# Fitting a nanobody to a helical surface of a methyltransferase-related protein

A surface that mixes nonpolar and charged side chains sets a binder two chemical tasks. It must shield the nonpolar groups from water, and it must either pair the charges or leave them solvated. The site studied here, on a bacterial methylated-DNA-[protein]-cysteine S-methyltransferase DNA binding domain-containing protein, posed that problem with tryptophans, valines and a methionine among several glutamates and arginines.

Target sequence: MGLDRAAELMAVCERIPAGRVASYGMVGAEMGVSGLVAGKWLDRWGEQTCWWRVVGAKGYLLVARRDAGLAVVQRSMLEGEGVEFDEMGRVRGEYFVEGL

Starting nanobody (VHH) sequence: QVQLQESGGGLVQAGDSLRLSCAASGRTDGIDLMGWFRQAPGKEREFVAASYIKDYYADSVKGRFTISRNNAKNTVYLQMNSLKPEDTAVYYCVAIHLRRNPSGKVLGMDLYWGQGTQVTVSS

Predicted starting complex, target first:
Amino acid sequence: MGLDRAAELMAVCERIPAGRVASYGMVGAEMGVSGLVAGKWLDRWGEQTCWWRVVGAKGYLLVARRDAGLAVVQRSMLEGEGVEFDEMGRVRGEYFVEGL
Amino acid sequence: QVQLQESGGGLVQAGDSLRLSCAASGRTDGIDLMGWFRQAPGKEREFVAASYIKDYYADSVKGRFTISRNNAKNTVYLQMNSLKPEDTAVYYCVAIHLRRNPSGKVLGMDLYWGQGTQVTVSS
Repeated sequence: MGLDRAAELMAVCERIPAGRVASYGMVGAEMGVSGLVAGKWLDRWGEQTCWWRVVGAKGYLLVARRDAGLAVVQRSMLEGEGVEFDEMGRVRGEYFVEGL
Repeated sequence: QVQLQESGGGLVQAGDSLRLSCAASGRTDGIDLMGWFRQAPGKEREFVAASYIKDYYADSVKGRFTISRNNAKNTVYLQMNSLKPEDTAVYYCVAIHLRRNPSGKVLGMDLYWGQGTQVTVSS
């Protein structure tokens, strides 16, 4: 059922500690799907997760392509957790978890 | 539940100032971020400003708009100076409350929107 996948998404995202980030590909791998599919699921069920801790593999806040205002929200939430951004608006590599 | 009530909108002339207010009521303990979005007719809703660990502004309003917040009253303000016709929009208050389990771990967020207040800037 879709509820089982949503619960799985929530559980995977909960493994990302405050102050750290994971890529869409990392979330997808844990669920047996691509990063693209993980991204679509985060768009659909994201409010029930710590979605702001999921970013592009290069550190870009890819939600900006869908909603620029949500990217500002995402950045504010990550900065509130101590995450730093470079001058190109990317999450610095040291904030990525090693695995989920 | 959090309810948001905007006020302070109106019709003004280019170059004028307005001050918007947004008061949160209901379950207001621990509101993390408060801010403003706006939407002009036929356009996408766009970010204006937010107050959290620091103040964030859209480039189009930097230097003209100032966000401020009274946490004791759960109220956010937007001082809008040097208004231009392109600032004409419905301004929506937003509030974010982080959902936590009993141990304090963040599980997600609740995003609340106000009903909006019209700002019209004539040339």

All structures and effects on binding described here were computed, not measured. Residues are numbered sequentially along each chain, without an antibody numbering scheme.

In the starting model, the binder's CDR2 lay along the target helix carrying Val72 through Gly80, while CDR3 reached target Glu14, Glu47, Trp51, Trp52, Val73 and Met77. Each variant was made from the incumbent, the best design up to that point.

## I53V and L107V

Predicted binding after I53V and L107V was better than that of the starting design. In CDR2, Val53 kept the isoleucine's contacts with target Glu79 and Gly80, and in CDR3, Val107 rested against target Glu14 as the leucine had. Less nonpolar bulk may have suited these acidic neighbors, but the unchanged contacts did not explain the gain. Both substitutions were carried forward.

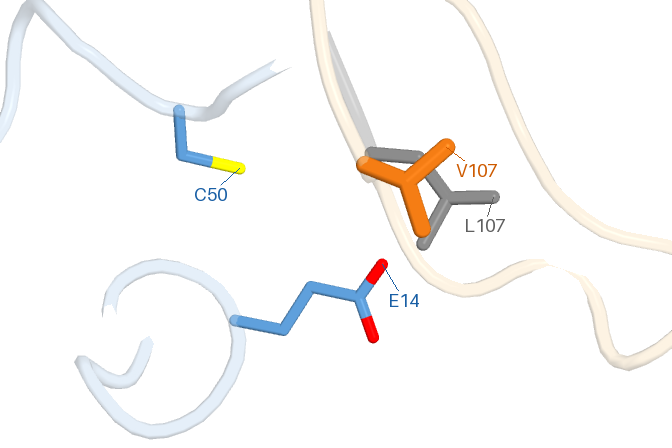
L107V beside target Glu14 and Cys50, with the old side chain gray, the new one orange and target residues blue. Only one of the repeated predictions is pictured each time, with dashes for its possible hydrogen bonds; the text goes by what most predictions agree on, which may be fewer bonds.

## G108R

In the G108R variant, modelled recognition of the target was far poorer than in the incumbent. Gly108 of CDR3 had grazed target Glu47, Thr49, Cys50 and Trp52. With arginine there, the binder could not be placed reliably. The long side chain perhaps lacked room, whatever attraction the glutamate offered. Glycine stayed.

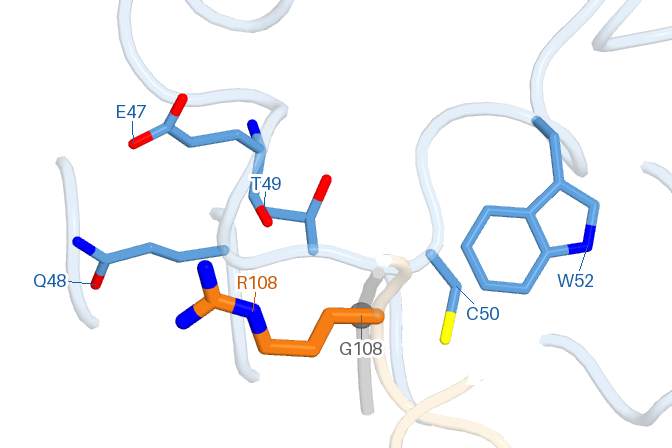
G108R with target Glu47, Gln48, Thr49, Cys50 and Trp52.

## K105R and V106A

Against the incumbent, K105R with V106A gave stronger predicted binding. In CDR3, Lys105 had hydrogen-bonded to the backbone of target Glu14, whereas Arg105 only brushed target Glu14, Ala18 and Arg53. Ala106 preserved the valine's contact with target Trp52 and added a hydrogen bond from its backbone to target Arg53. Binder Val107 also gained a main-chain hydrogen bond with the backbone of target Cys50. The pair may have let the loop settle closer, and both entered the incumbent.

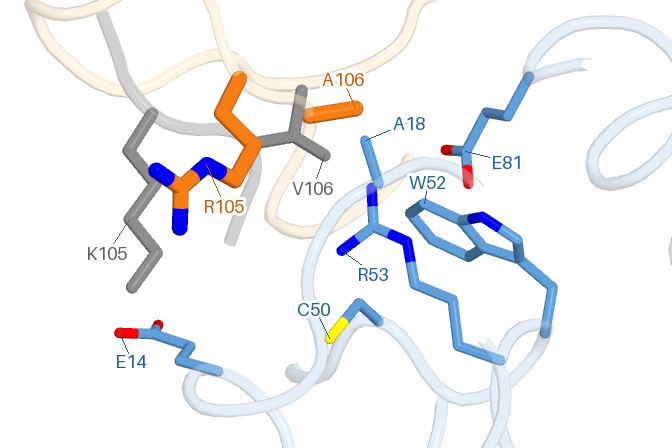
V106A and K105R with target Glu14, Ala18, Cys50, Trp52, Arg53 and Glu81.

## Y52W

Consider Y52W, which was predicted to worsen binding greatly. Tyr52 of CDR2 had lain against target Ser76 and Met77, and the tryptophan variant yielded no dependable complex. An indole may have been harder to accommodate along this helix than a phenol. The substitution was dropped.

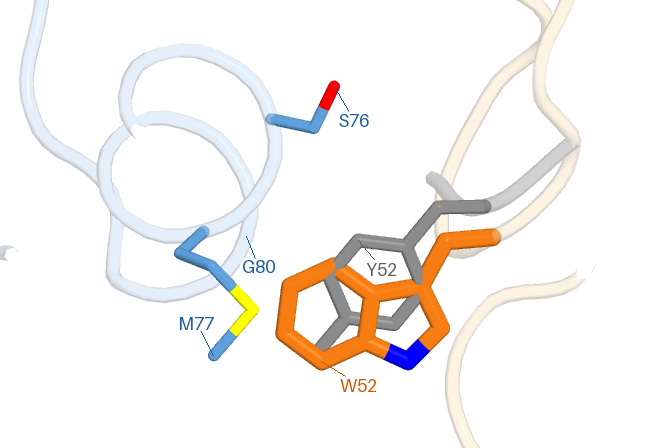
Y52W with target Ser76, Met77 and Gly80.

## G108A

Computed binding after G108A was better than the incumbent's. Gly108 in CDR3 had lightly touched target Thr49 and Trp52, and alanine extended this glancing contact to target Glu47, Gln48 and Cys50. Elsewhere, binder Arg105 met target Pro17, while binder Tyr56 lost its packing against target Glu79. A methyl group plausibly fitted where arginine had not, and may also have stiffened the loop. Ala108 was kept.

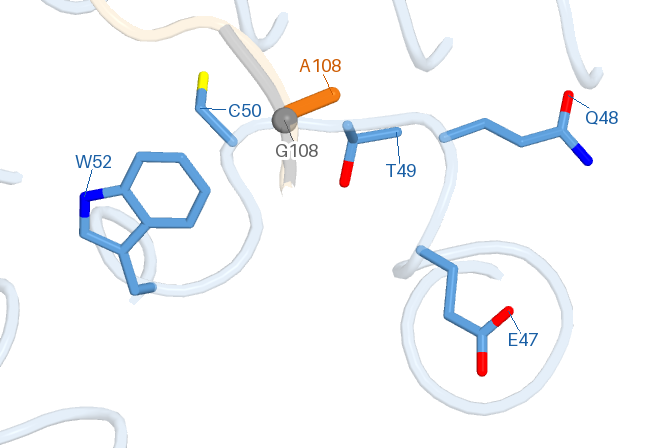
G108A with target Glu47, Gln48, Thr49, Cys50 and Trp52.

## L98T

In the L98T variant, predicted recognition was poorer than in the incumbent. Leu98 of CDR3 had spanned target Trp52 and Met77, but threonine only skimmed the methionine. Binder Leu33 also lost its contact with that methionine. A shorter, more polar side chain probably left this hydrophobic patch poorly covered. Leucine remained.

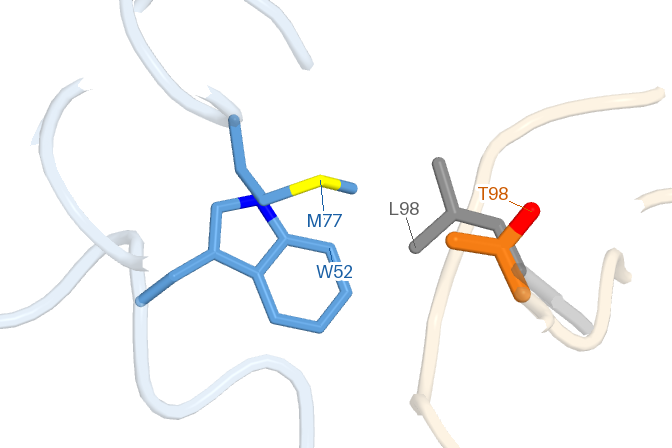
L98T with target Trp52 and Met77.

## Y52L and Y56K

Relative to the incumbent, Y52L with Y56K gave far weaker modelled binding. In CDR2, Leu52 retained the contacts with target Ser76 and Met77. Binder Tyr56 had covered target Val72 and Ser76 and hydrogen-bonded to target Glu79. Its replacement formed a salt bridge with that glutamate but brought positive charge near target Arg75.

Meanwhile, binder Lys54 lost its own bridge to the glutamate, and binder Leu33 and Val53 parted from target Met77 and Gly80, respectively. The variant apparently sacrificed packing merely to exchange salt bridges. Neither substitution was kept.

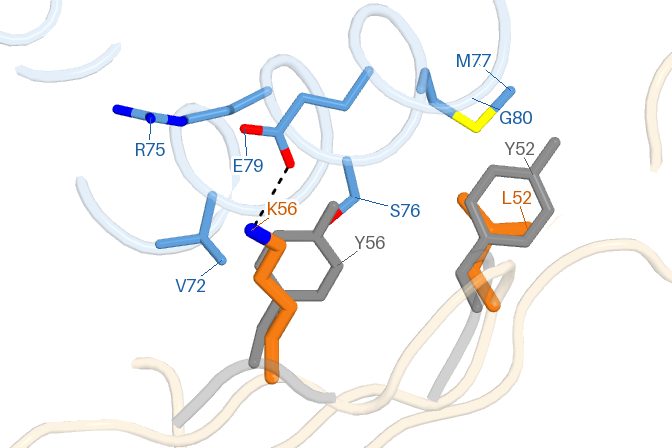
Y56K and Y52L with target Val72, Arg75, Ser76, Met77, Glu79 and Gly80.

## L33I and R105G

Consider L33I and R105G, which together sharply worsened predicted binding. Leu33 of CDR1 had touched target Met77. Arg105 of CDR3, although close to target Arg53, had hydrogen-bonded to the target backbone at Glu14 and Ile16 and lain against Pro17 and Ala18 beside them. No trustworthy arrangement emerged for the variant, so the cost could have come from isoleucine's branching, the missing arginine side chain, or both. The incumbent stood.

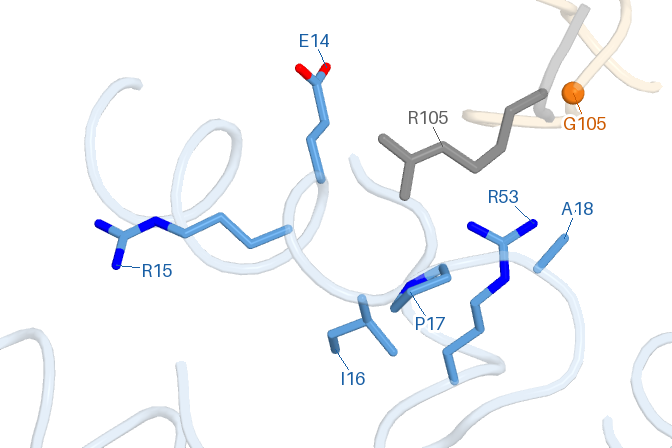
R105G with target Glu14 through Ala18 and Arg53.

## L111F

Binding after L111F was predicted to be better than the incumbent's. Leu111 in CDR3 had made no persistent contact, whereas phenylalanine reached target Leu70 and Val73. Binder Met109 also gained contact with that valine. The broad ring probably helped by burying more of the helix's nonpolar face, and Phe111 was carried forward.

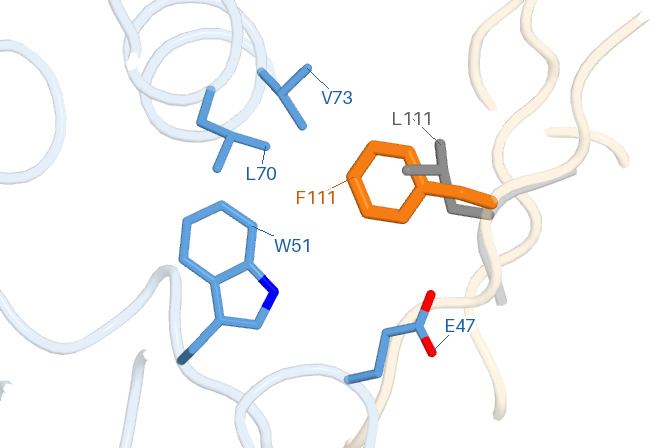
L111F with target Glu47, Trp51, Leu70 and Val73.

## L98N and A106P

In the variant with L98N and A106P, computed recognition was much poorer than in the incumbent. Within CDR3, Pro106 preserved alanine's contacts with target Trp52 and Arg53. Asn98, however, gave up leucine's hold on target Trp52 and hardly reached target Met77, which binder Leu33 also left. The resemblance to L98T suggested that polarity at position 98 was again costly, although proline may have contributed. Both were discarded.

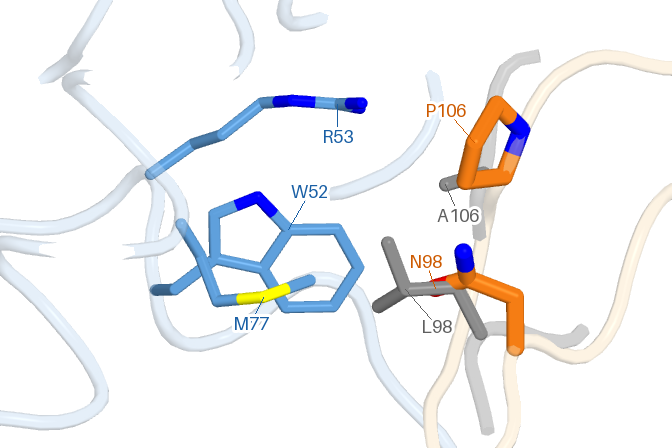
A106P and L98N with target Trp52, Arg53 and Met77.

## R99L and F111Y

Compared with the incumbent, R99L with F111Y gave weaker predicted binding. In CDR3, Arg99 had brushed target Glu47 and Gln48, and leucine found no lasting partner. Binder Tyr111 lay against target Glu47 instead of the phenylalanine's partners, Leu70 and Val73. Its hydroxyl may have favored more polar surroundings, but the two effects were not separated. The incumbent was unchanged.

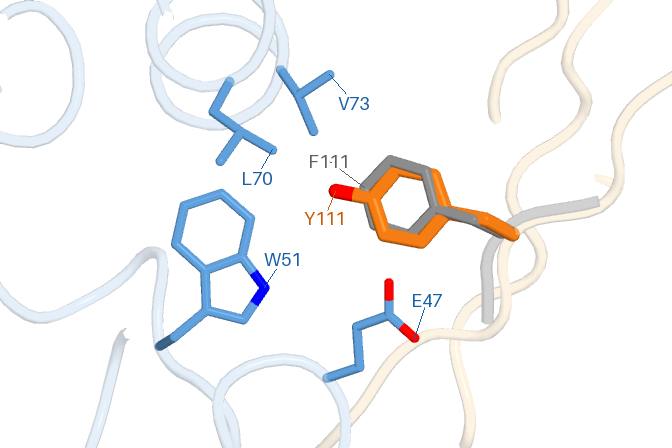
F111Y with target Glu47, Trp51, Leu70 and Val73.

## I96E and F111M

Consider I96E and F111M, a pair expected to worsen binding greatly. In CDR3, Ile96 had contacted target Val73 and Met77, and Phe111 had covered target Leu70 and Val73. The variant's placement was too uncertain to interpret. Burying a carboxylate against nonpolar residues would be expensive, and losing the ring may have added to the penalty. Neither was adopted.

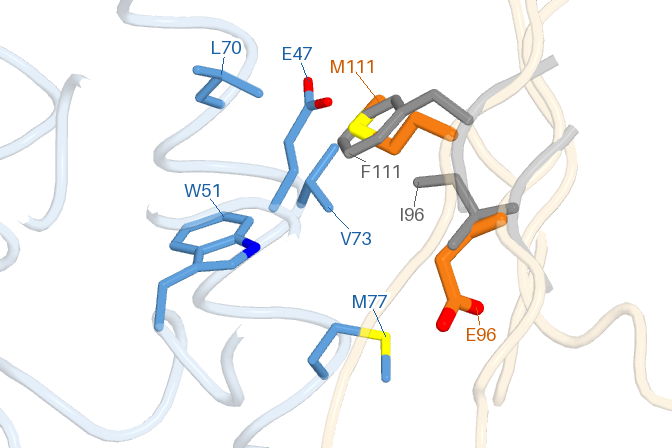
F111M and I96E with target Glu47, Trp51, Leu70, Val73 and Met77.

## L33G and R99L

Modelled binding after L33G and R99L was far worse than the incumbent's. Leu33 in CDR1 had rested on target Met77, while Arg99 in CDR3 had only grazed target Glu47 and Gln48. No reliable complex was obtained. Glycine may have removed support for the binding loops, though R99L had now appeared in two unfavorable pairs and could not be excused. Both were dropped.

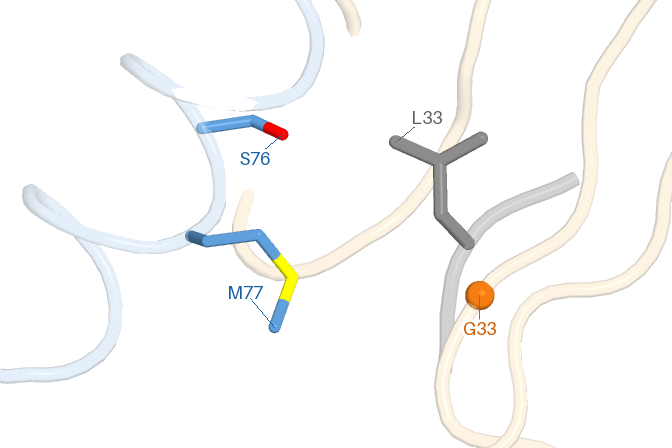
L33G with target Ser76 and Met77.

## Y52W and V107L

In the variant with Y52W and V107L, predicted recognition was far poorer than in the incumbent. Leu107 in CDR3 kept valine's contact with target Glu14 and its backbone bond to target Cys50. The new CDR2 tryptophan touched target Gly80 as well as Ser76 and Met77, but binder Leu33 and Ile96 both lost that methionine. Binder Lys54 also moved away from the like charge of target Arg75. Given the result for Y52W alone, the indole probably disturbed neighboring packing. The pair was rejected.

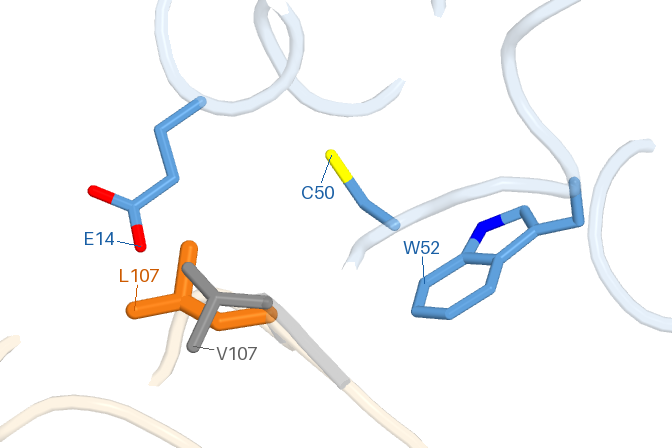
V107L with target Glu14, Cys50 and Trp52.

## I96V and M109L

Against the incumbent, I96V with M109L gave stronger computed binding. In CDR3, Val96 kept target Val73 but released Met77, while Leu109 kept target Trp51, Trp52 and Met77 but released Val73. Binder Asp32 replaced Leu33 against the methionine, and binder Tyr52 and Lys54 gained packing with target Gly80 and Glu79, respectively. Binder Arg105 lost its bond to the backbone of target Ile16 but moved clear of target Arg53.

These conservative changes seemed to reseat the interface while keeping it nonpolar. Both were retained, with the credit belonging to the pair.

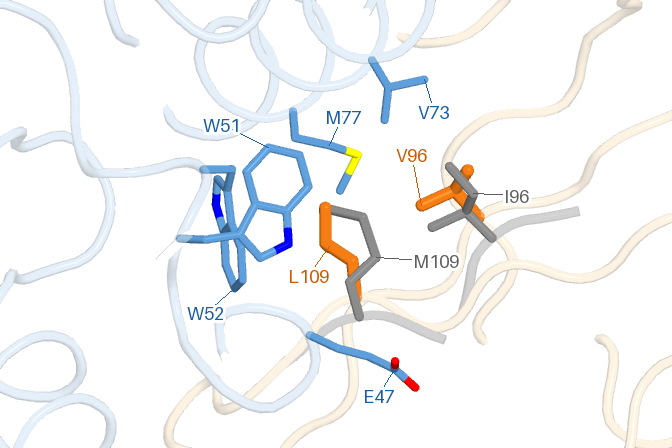
M109L and I96V with target Glu47, Trp51, Trp52, Val73 and Met77.

## A106T and F111P

Consider A106T and F111P, which made predicted binding much worse. In CDR3, Ala106 had met target Trp52, and Phe111 had covered target Trp51, Leu70 and Val73. The binder now sat differently, with Thr106 just reaching target Ala68 and Pro111 making no sustained contact. Losing the aromatic ring, constraining the backbone or enlarging position 106 could each have displaced it. The incumbent remained.

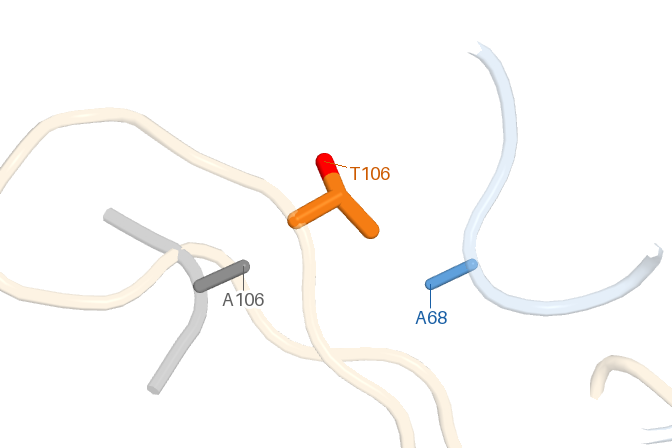
A106T with target Ala68, the old binder superimposed on the new pose.

## V107G

Predicted binding after V107G was on par with the incumbent's. By this stage Val107 in CDR3 only skimmed target Glu14, Gln48, Thr49 and Cys50, and glycine made similarly faint contacts, exchanging the glutamate for target Trp52. Binder Tyr56 gained a hydrogen bond to target Arg75 and packing with Glu79 but left Ser76, while binder Val53 and Leu98 lost target Gly80 and Met77, respectively. The gains and losses apparently balanced, and valine stayed.

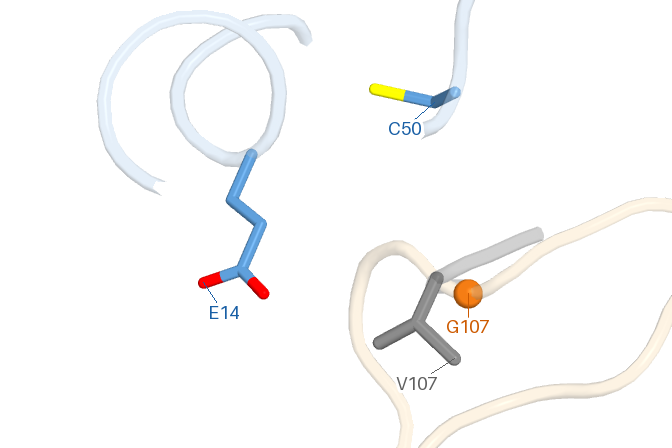
V107G with target Glu14 and Cys50.

## Y56V and R99Y

In the variant with Y56V and R99Y, modelled recognition was far poorer than in the incumbent. Tyr56 of CDR2 had lain across target Val72, Arg75 and Ser76 and hydrogen-bonded to Glu79, but its replacement reached only target Val72. In CDR3, Tyr99 offered no stable substitute for arginine's hydrogen bond to target Gln48. Binder Phe47 also lost target Gly69, and binder Val53 lost target Glu79 and Gly80. Reduced coverage of the helix probably contributed, and neither substitution was kept.

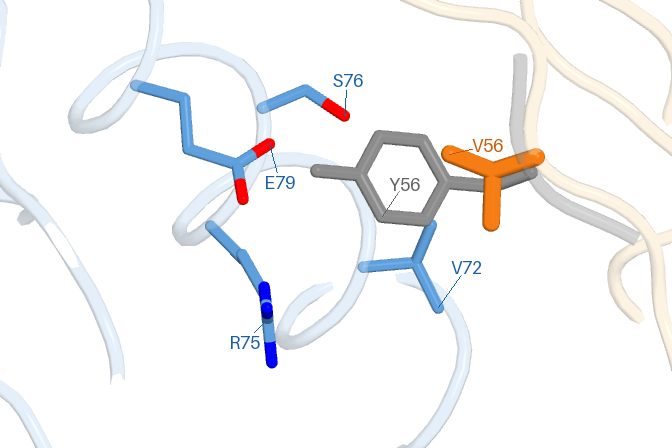
Y56V with target Val72, Arg75, Ser76 and Glu79.

## The resulting design

The best design was the incumbent established by I96V and M109L, which also carried I53V, K105R, V106A, L107V, G108A and L111F. Its predicted binding was far better than that of the start, and its interface was modelled with confidence.

Final sequence: QVQLQESGGGLVQAGDSLRLSCAASGRTDGIDLMGWFRQAPGKEREFVAASYVKDYYADSVKGRFTISRNNAKNTVYLQMNSLKPEDTAVYYCVAVHLRRNPSGRAVALDFYWGQGTQVTVSS

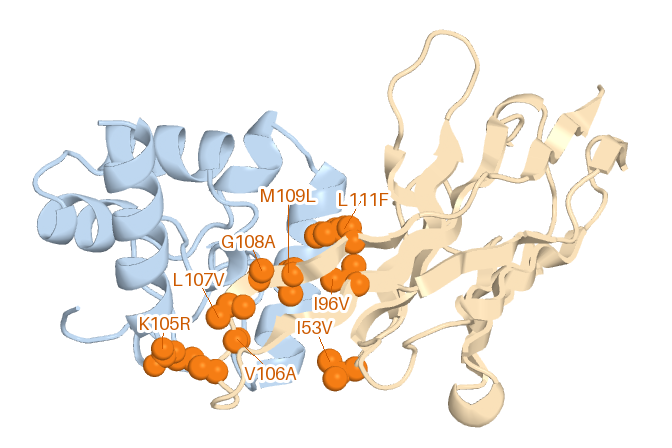
The whole final complex, with the target pale blue, the binder pale orange and side chains that differ from the start as orange spheres.

## What this target wants from a binder

The predictions favored nonpolar CDR3 side chains over target Trp51, Trp52, Leu70, Val73 and Met77. Binder Val96, Leu98, Leu109 and Phe111 supplied that cover, with single substitutions directly supporting leucine at 98 and phenylalanine at 111. Small residues suited the nearby stretch of CDR3, with alanine at 108 and, on paired evidence, at 106. Position 107 tolerated losing its side chain.

Along the target helix, the favored binder had tyrosines at 52 and 56, supported by Val53 and framework Phe37 and Phe47. Target Glu79 received a hydrogen bond from binder Tyr56 and a salt bridge from binder Lys54, while binder Arg99 bonded to target Gln48.

The predictions argued against arginine at binder position 108, tryptophan at 52 and short polar residues at 98. Paired substitutions also cautioned, less specifically, against charge at 96, glycine at 33 or 105, and replacing binder Tyr56 or Phe111. Overall, they favored closely fitted nonpolar cover that left neighboring contacts and polar partnerships intact.